An arginine projecting from a helix is the most distinctive residue of this site on the arsenical resistance operon repressor of Streptococcus. The same helix presents a glutamine, a threonine, an alanine, a serine and a tyrosine, while a nearby loop and strand carry a tryptophan flanked by lysines. All structures and binding effects described here are computed, not measured.

The target sequence, which may be one domain of the protein, is: MLDISSDLVVFKALADSNRLRILDYLKKGKSCACDLSDNLGIPQTALSYHMRILCQAKLVKSEQVGKWKHYQLNDNANEQLQSKIDKYFHSVNKLSSYQCKGV

The starting design, an 87-residue minibinder, is: GSAFEKLFVKALRAQDLDRAEKVAKKYAESEEEDEDIAEEYQEVINYFENNGIPPTKKNLKKVFKEFAEAYKEDPKLAKFFERLLAQ

Here is the predicted structure of the unmutated complex.
């Protein structure tokens, strides 16, 4: 079943250069907010916003460890994302009757 | 809302992060609670604790302005930070 609004949350979360850089960095494992901010050059205020978006999309999960938030990729994010992409590009049957003629 | 926001900023200006956190927790337990806003109260506390920056009037003005700009595409949260800035 096609759930466009849920899918849109995920696709919008990916449509940002800084959020893609965050996801790439997190491939190394769980990281704290200050480490992400320092290494990516993203101010902590903007990082907080980006992480809210990524967590809402369930691409990232957060944990408060003492006074610091720590972040990591959600274990099933890749599988969920690939499944969502497949829904929009997977052809069940070709439409043999569709024709577009210049005549 | 505005009562919790005034108490929160007052606690921060007194450089009493423990009191500010108590206000944030009381907001989170209140009937006025908005889940997203409750989280942002804690994010403000985290910012000052994590960076070791005193929440002076000057620093609060700078930080709330930075949060409002960073959240500009979320009008509810941007307006929350703007209201804190206006205190």
């Amino acid at each position: 079943m096609l759930d466009i609004s849920s899918d849109l949350v995920v696709f919008k979360a990916l449509a940002d250069s800084n959020r893609l850089r965050i996801l790439d960095y997190l491939k190394k494992g769980k990281s704290c907010a200050c480490d992400l901010s320092d290494n990516l050059g993203i101010p902590q205020t903007a990082l907080s916003y980006h992480m809210r978006i990524l967590c809402q999309a369930k691409l990232v999960k957060s944990e408060q460890v003492g006074k610091w938030k720590h972040y990591q990729l959600n274990d099933n994010a890749n599988e969920q994302l690939q499944s969502k992409i497949d829904k929009y590009f997977h052809s069940v049957n070709k439409l043999s009757s569709y024709q577009c003629k210049g005549v | 809302g505005s009562a919790f926001e005034k108490l929160f900023v007052k606690a921060l200006r007194a450089q009493d992060l423990d009191r500010a956190e108590k206000v944030a927790k009381k907001y989170a337990e209140s009937e006025e609670e908005d889940e997203d806003i409750a989280e942002e109260y804690q994010e403000v506390i985290n910012y000052f604790e994590n960076n070791g920056i005193p929440p002076t009037k000057k620093n609060l003005k700078k930080v709330f302005k930075e949060f409002a700009e960073a959240y500009k595409e979320d009008p509810k949260l941007a307006k929350f930070f703007e209201r804190l800035l206006a205190q």

In the starting model, the binder's third helix directs Asp36, Glu39, Glu40 and Glu43 toward the positive charges of target Arg52 and Lys69. Farther along, binder Tyr47 and Asn51 meet target Gln44, and binder Asn50 reaches target Lys67 and Trp68. The fourth helix covers target Thr45, Ala46, Ser48 and Tyr49. All substitutions are in the binder, and each variant is built on and compared with the best design so far, called the reference.

The first variant, p.Gln42Asn, alters a third-helix glutamine that has no stable contact with the target. It is predicted to bind better and becomes the reference. The asparagine, one methylene shorter, has no stable contact either, so the contacts do not explain the gain.

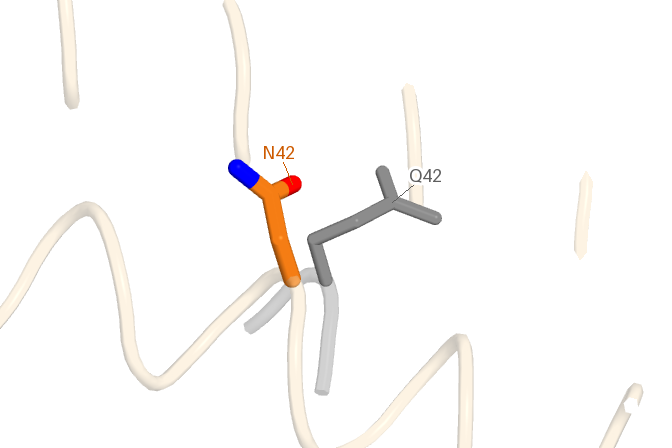
The p.Gln42Asn site, with the old side chain gray and the new one orange; target residues, blue in other close-ups, are too distant to be drawn. Throughout, dashed lines are the polar contacts of just the one model drawn; the discussion ignores those that don't recur across predictions.

The substitution p.Glu43Asp shortens a third-helix glutamate that hydrogen-bonds to target Ser48 and lies against target Lys69, forming a salt bridge with it. This variant is predicted to bind far worse. Aspartate keeps the salt bridge but loses the other interactions, and binder Tyr71 loses its hydrogen bond to target Ser48, although binder Asn50 gains contact with target Lys67. In this sequence background, the shorter acid seems unable to engage the serine and the lysine together.

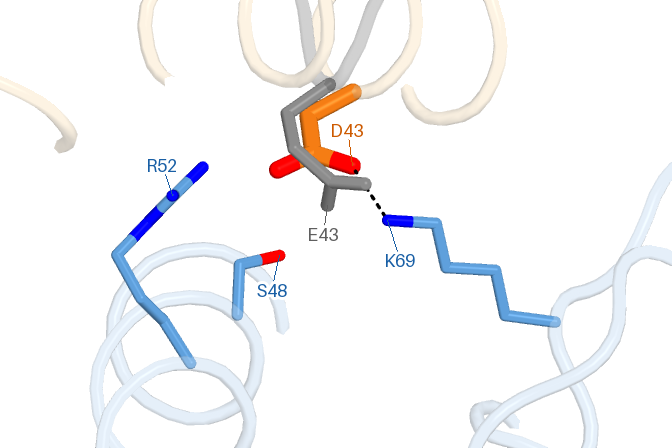
The p.Glu43Asp substitution with target Ser48, Arg52 and Lys69.

In p.Asn42Gln/p.Phe67Tyr, the non-contacting position 42 reverts, and a hydroxyl is added to a fourth-helix ring that rests on target Thr45. Predicted binding is worse. The tyrosine still rests on the threonine and the glutamine finds no partner, but binder Glu43 loses its salt bridge to target Lys69. Undoing the earlier gain could account for the decline, so the tyrosine's own effect is uncertain.

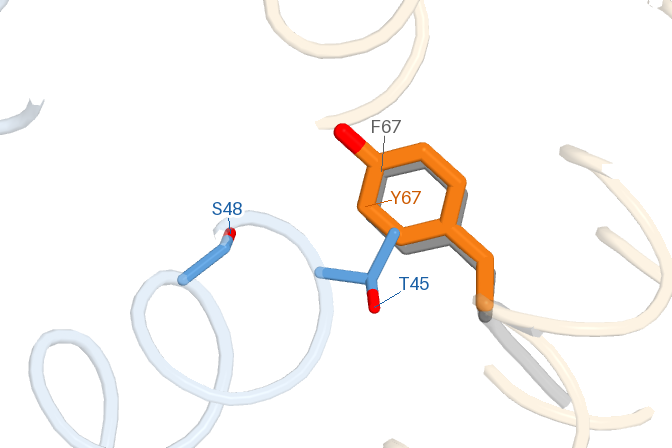
The p.Phe67Tyr substitution with target Thr45 and Ser48.

The variant p.Glu49Arg/p.Glu66Ser/p.Ala70Leu replaces a glutamate grazing target Lys67, a glutamate lying against target Thr45, and an alanine seated on target Thr45 and Ala46. It is predicted to bind much worse, and no reliable arrangement of the complex emerges. Leucine may be too bulky where the helices approach closely, and arginine may repel the lysine, but neither effect is isolated.

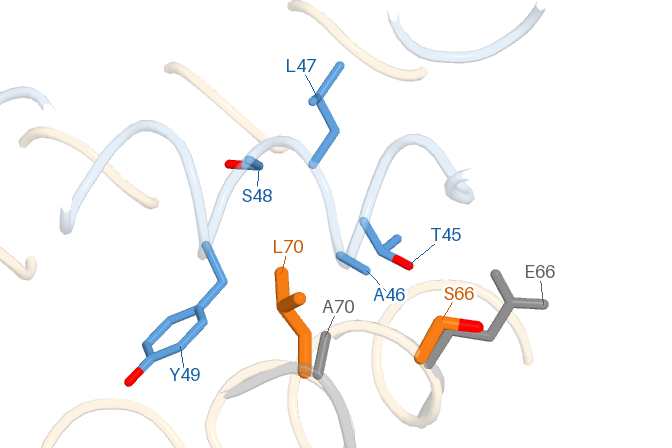
The p.Ala70Leu and p.Glu66Ser substitutions overlaid on the reference pose, with target Thr45 through Tyr49.

With p.Glu33Met, a loop glutamate lacking any persistent target contact becomes hydrophobic. The result is predicted to bind far worse. Methionine also stays clear of the target, while a hydrogen bond from binder Asn46 to target Gln64 disappears. Removing negative charge from a binder facing a basic site might matter, but the local contacts offer no explanation.

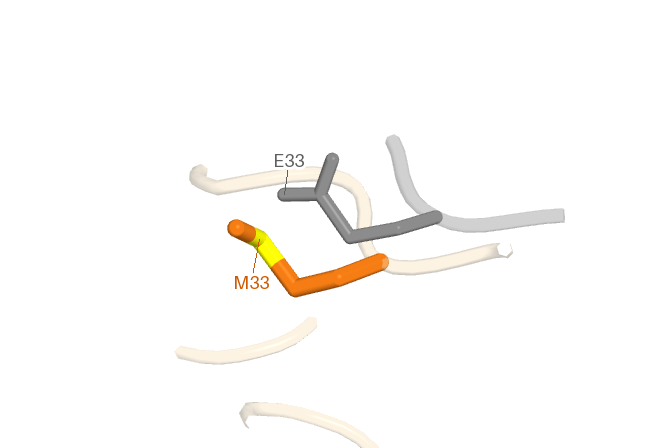
The p.Glu33Met site, with no target residue near enough to be drawn.

The combination p.Gln15Glu/p.Glu49Ala/p.Leu85Ala changes a loop glutamine and a fifth-helix leucine, neither in steady contact with the target, along with the glutamate that grazes target Lys67. It is predicted to bind better, and all three substitutions are carried forward. Binder Ala49 now sits against that lysine, while positions 15 and 85 remain out of contact. Binder Tyr71 exchanges its hydrogen bond to target Ser48 for packing. A small side chain at 49 plausibly lets the lysine's hydrocarbon stem approach, although the other substitutions may share the credit.

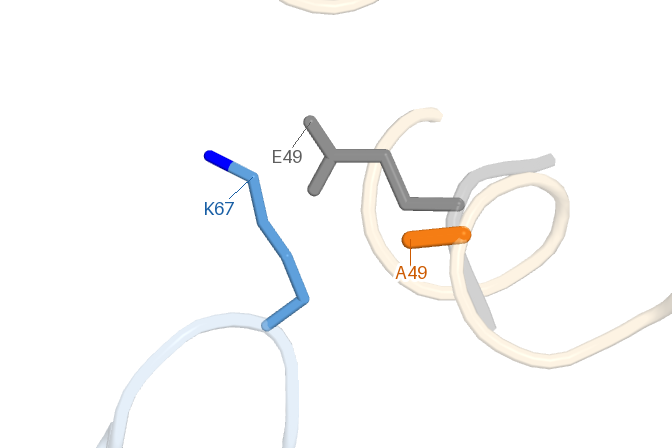
The p.Glu49Ala substitution beside target Lys67.

In the fourth helix, p.Glu66Arg/p.Tyr71Trp reverses a charge lying against target Thr45 and enlarges the ring that covers target Ser48 and Tyr49. Much worse binding is predicted, and the binder cannot be placed with confidence. The indole may not fit the tyrosine's space, or the added positive charge may be unwelcome at this basic site.

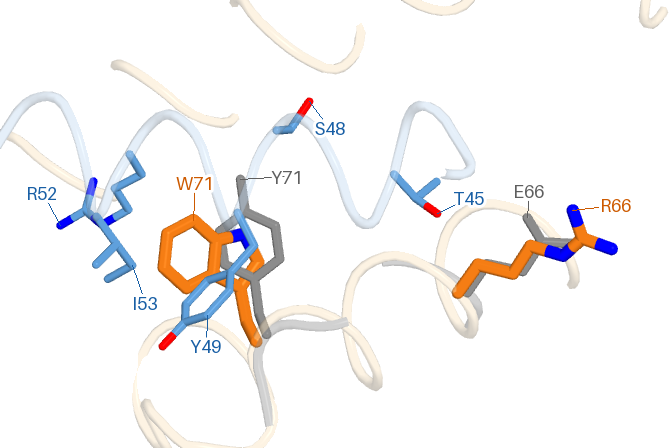
The p.Tyr71Trp and p.Glu66Arg substitutions overlaid on the reference pose, with target Thr45, Ser48, Tyr49, Arg52 and Ile53.

The variant p.Asn51Gln/p.Tyr71Asp lengthens an amide that hydrogen-bonds to target Gln44 and puts a small acid in place of the ring on target Ser48 and Tyr49. It is predicted to bind far worse, with no dependable binding geometry. Loss of aromatic surface is a likely contributor, though the longer amide could also misalign its hydrogen bond.

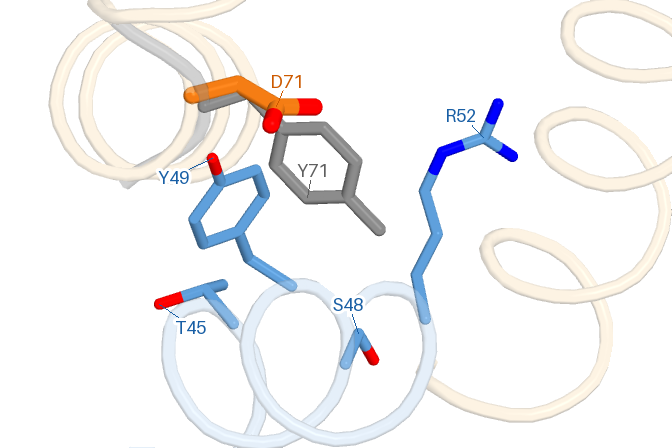
The p.Tyr71Asp substitution overlaid on the reference pose, with target Thr45, Ser48, Tyr49 and Arg52.

In p.Ile45Leu/p.Asn50Asp/p.Glu73Lys, the original isoleucine and glutamate only brush target Lys67 and Tyr49, respectively, whereas the asparagine hydrogen-bonds to the backbone of target Lys67 and touches target Trp68. The prediction is for far worse binding, and the new contacts are too uncertain to assign. Unlike asparagine, aspartate cannot normally donate a side-chain hydrogen bond, which is one possible cause. The charge reversal at 73 is another.

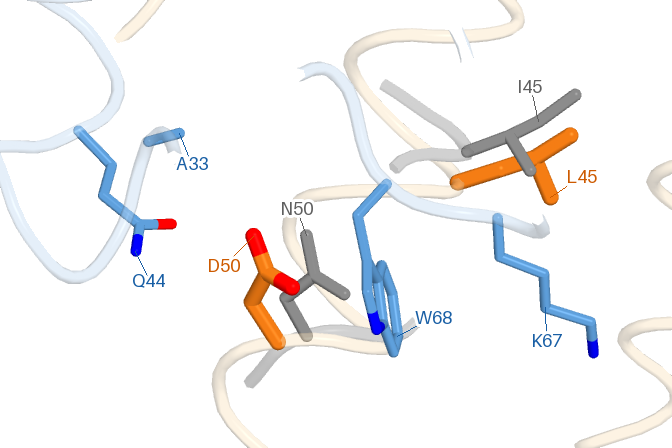
The p.Asn50Asp and p.Ile45Leu substitutions with target Ala33, Gln44, Lys67 and Trp68.

The single substitution p.Ala70Pro affects the fourth-helix alanine that, in the current reference, sits against target Ala46. This variant is predicted to bind much worse and has no well-defined position on the target. Proline lacks the backbone amide hydrogen used in helical bonding, so it probably distorts the segment that also carries binder Phe67 and Tyr71.

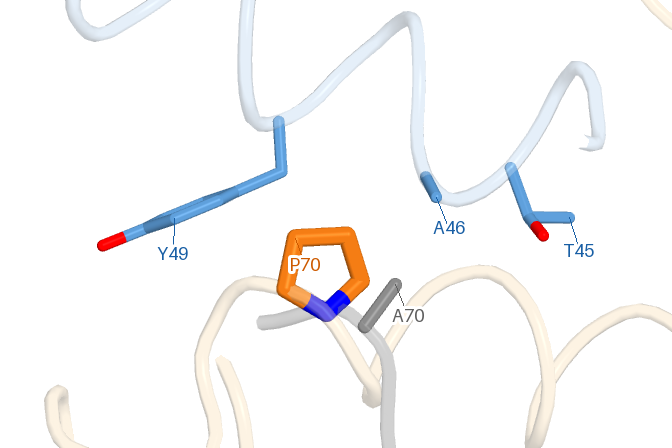
The p.Ala70Pro substitution overlaid on the reference pose, with target Thr45, Ala46 and Tyr49.

The pair p.Ile45Tyr/p.Asp74Ser alters an isoleucine in marginal contact with target Lys67 and a loop aspartate at the fringe of target Tyr49 and Arg52. Binding is predicted to be far worse. The new tyrosine finds no stable partner and the serine skims only target Tyr49, although binder Tyr71 regains its hydrogen bond to target Ser48. Losing an acid near the arginine may weaken attraction, but these small contact changes do not clearly explain so large a decline.

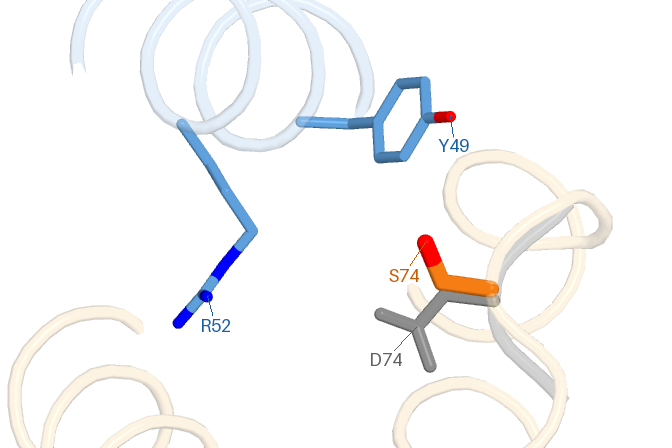
The p.Asp74Ser substitution with target Tyr49 and Arg52.

With p.Tyr47Thr, a third-helix ring lying across target Gln44 and Thr45 gives way to a short, branched side chain. The design is predicted to bind far worse, and its placement is unreliable. Threonine probably cannot cover the same surface, and it is also less favorable in a helix.

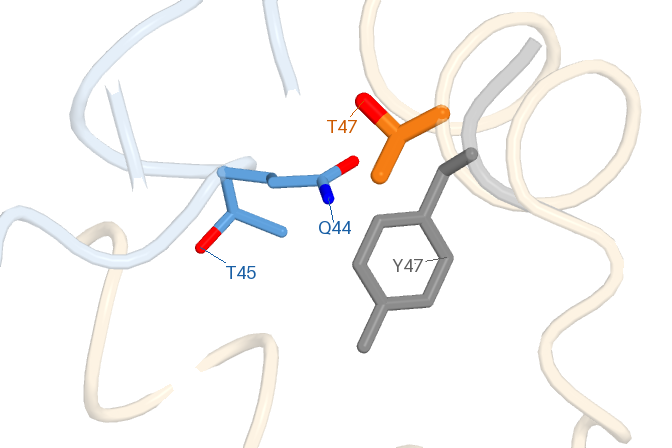
The p.Tyr47Thr substitution with target Gln44 and Thr45.

The variant p.Asp36Arg/p.Glu43Asp changes an aspartate packed against and salt-bridged to target Arg52, together with the glutamate linking target Ser48 and Lys69. Predicted binding is much worse, with no convincing model of the complex. Repulsion between the arginines is a reasonable inference, but it cannot be separated from the shortening at 43, which is unfavorable alone in an earlier reference.

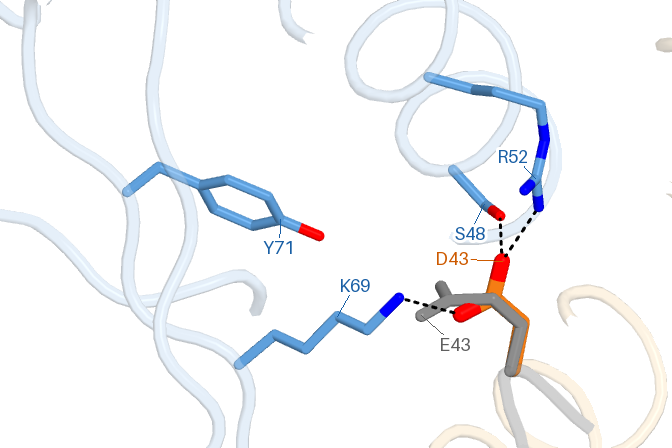
The p.Glu43Asp substitution with the target's Ser48, Arg52, Lys69 and Tyr71.

In p.Glu40Tyr/p.Tyr71Gly/p.Glu73Val, the residues replaced are a salt-bridge partner of target Arg52, the ring on target Ser48 and Tyr49, and a glutamate just reaching target Tyr49. This combination is predicted to bind far worse, and its orientation remains unresolved. Glycine removes the ring's packing and may loosen the helix, while the loss of two acids could add to the cost.

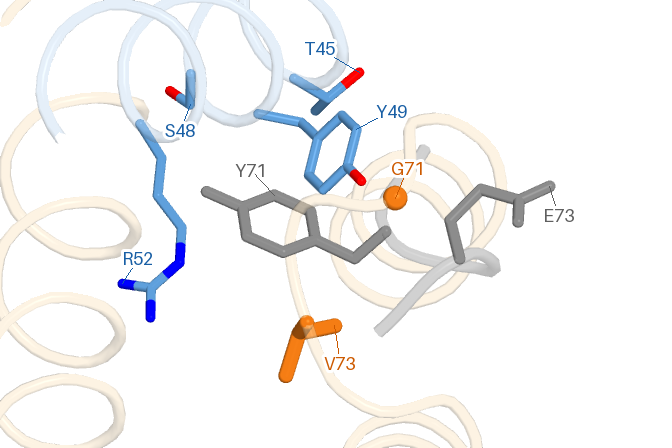
The p.Tyr71Gly and p.Glu73Val substitutions overlaid on the reference pose, with target Thr45, Ser48, Tyr49 and Arg52.

The substitution p.Asn51Leu exchanges the amide bonded to target Gln44 for a nonpolar group of similar size. It is predicted to make binding far worse. Leucine holds no lasting contact, and binder Asn50 loses its hydrogen bond to the backbone of target Lys67, though binder Tyr71 recovers one to target Ser48. The polar link at 51 appears to help hold this end of the third helix on the target.

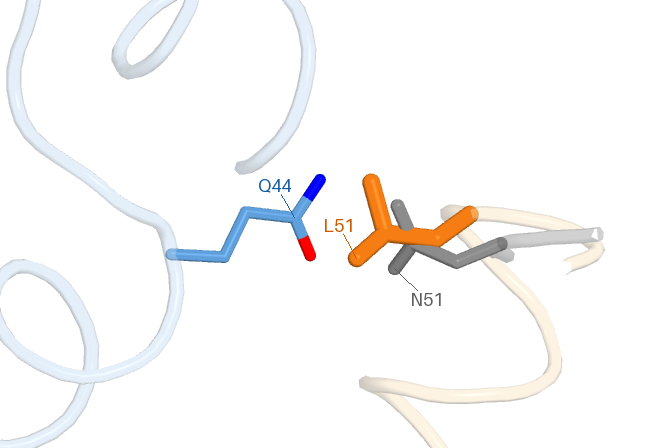
The p.Asn51Leu substitution beside target Gln44.

The variant p.Phe67Gln/p.Tyr71Phe/p.Glu73Asp replaces the ring on target Thr45, removes the hydroxyl from the ring on target Ser48 and Tyr49, and shortens the acid bordering target Tyr49. Far worse binding is expected, and no trustworthy interface is obtained. Either aromatic change could be responsible, so the variant does not establish that the hydroxyl is required.

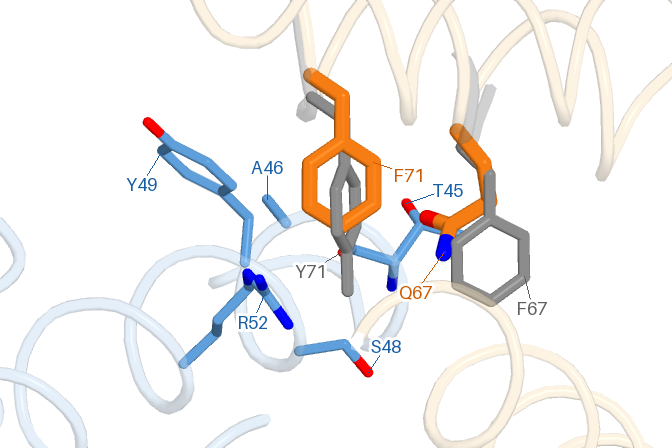
The p.Tyr71Phe and p.Phe67Gln substitutions overlaid on the reference pose, with target Thr45, Ala46, Ser48, Tyr49 and Arg52.

With p.Asp36Leu, the aspartate that lies against target Arg52 and pairs with its charge becomes a neutral residue of similar shape. This design is predicted to bind much worse. Leucine makes only glancing contact with the arginine, suggesting that the position depends on negative charge more than on bulk.

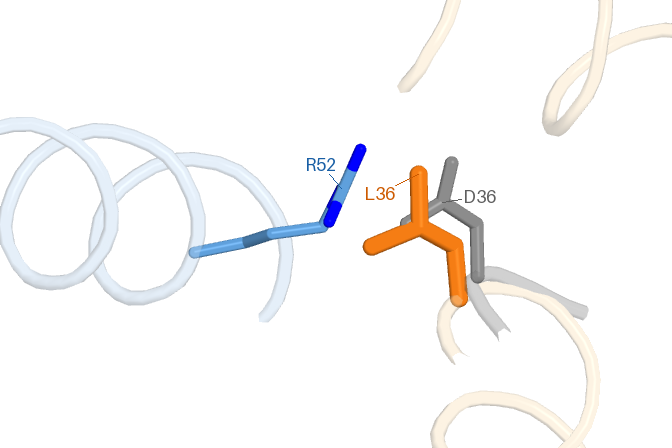
The p.Asp36Leu substitution beside target Arg52.

The pair p.Glu43Asp/p.Thr56Gly shortens the glutamate between target Ser48 and Lys69 and removes a loop side chain with no regular target contact. It is predicted to bind better and becomes the reference. Binder Asp43 keeps the salt bridge and packs against the serine instead of hydrogen-bonding to it. The second helix gains contacts with target Lys67, through packing by binder Leu17 and Glu21 and a salt bridge from binder Asp18. Meanwhile, binder Glu39 and Glu40 lose their salt bridges to target Arg52, and binder Asn46 its hydrogen bond to target Gln64.

This redistribution suggests a shift in how the binder sits that accommodates the shorter acid. Because p.Glu43Asp alone fares poorly in an earlier reference, its effect seems to depend on context, whether the glycine, the three substitutions adopted in between, or both.

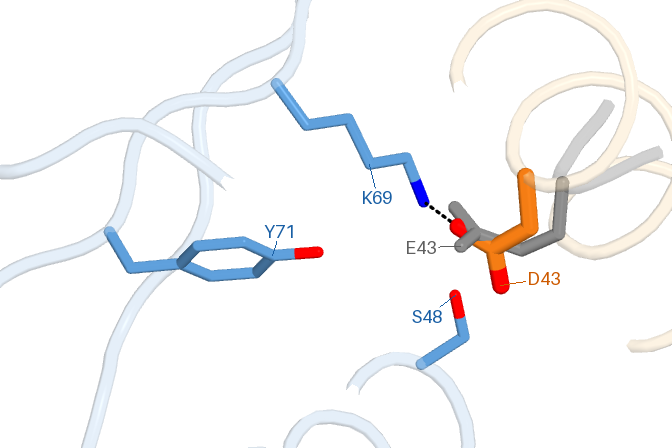
The p.Glu43Asp substitution with the target's Ser48, Lys69 and Tyr71.

The substitution p.Phe67His places a smaller, polar ring where phenylalanine rests on target Thr45. The variant is predicted to bind far worse. Histidine still touches the threonine, and binder Glu40 regains its salt bridge to target Arg52. However, binder Asp43 and Asn50 lose their packing on target Ser48 and Gln44, respectively, and binder Tyr71 loses a hydrogen bond to the backbone of target Ser48. Phenylalanine may therefore help to position the surrounding interface.

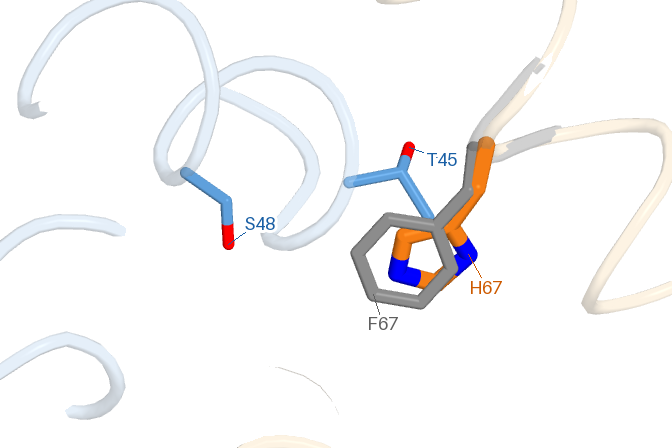
The p.Phe67His substitution with target Thr45 and Ser48.

The best design overall carries p.Gln15Glu/p.Gln42Asn/p.Glu43Asp/p.Glu49Ala/p.Thr56Gly/p.Leu85Ala. It is predicted to bind far better than the starting design, and its interface is modelled with confidence.

Its sequence is: GSAFEKLFVKALRAEDLDRAEKVAKKYAESEEEDEDIAEEYNDVINYFANNGIPPGKKNLKKVFKEFAEAYKEDPKLAKFFERLAAQ

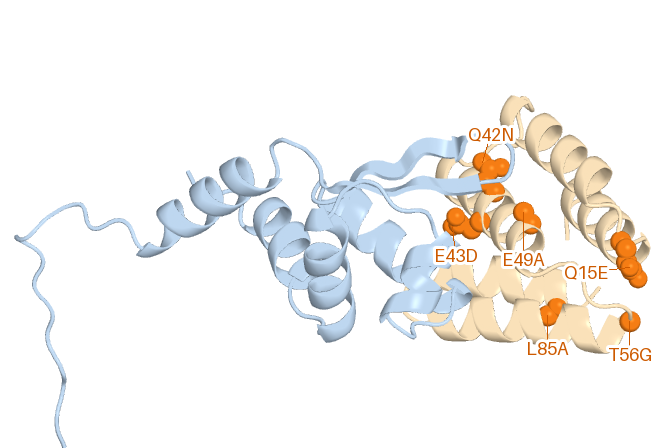
The whole final complex, with the target pale blue, the binder pale orange and the side chains that differ from the start shown as orange spheres.

The predictions favor a binder that meets this target's basic residues with well-placed acids. Binder Asp36 and Asp74 pair with target Arg52, with binder Leu77 packed alongside, and the evidence for needing an acid is clearest at 36. Binder Glu39 and Asp43 pair with target Lys69, although the preferred length at 43 appears to depend on the rest of the design. Target Lys67 is met by the charges of binder Asp18 and Glu21 and the nonpolar surfaces of binder Leu17, Ile45 and the small Ala49.

Along the uncharged part of the target helix, the predictions favor aromatic rings at binder Tyr47, Phe67 and Tyr71, with a compact, helix-compatible Ala70 against target Ala46. Short amides complete the interface: binder Asn50 and Asn51 hydrogen-bond to target Gln44, binder Asn46 bonds to the backbone of target Lys69, and binder Asn42 rests on target Gln64. The models argue against shrinking those rings, putting proline at 70, or replacing the polar residues at 33, 36 or 51 with hydrophobic ones. Exchanging acids for basic residues also looks unfavorable, though it is seen only in combination with other substitutions. Positions without steady target contact can move predicted binding in either direction and should not be assumed neutral.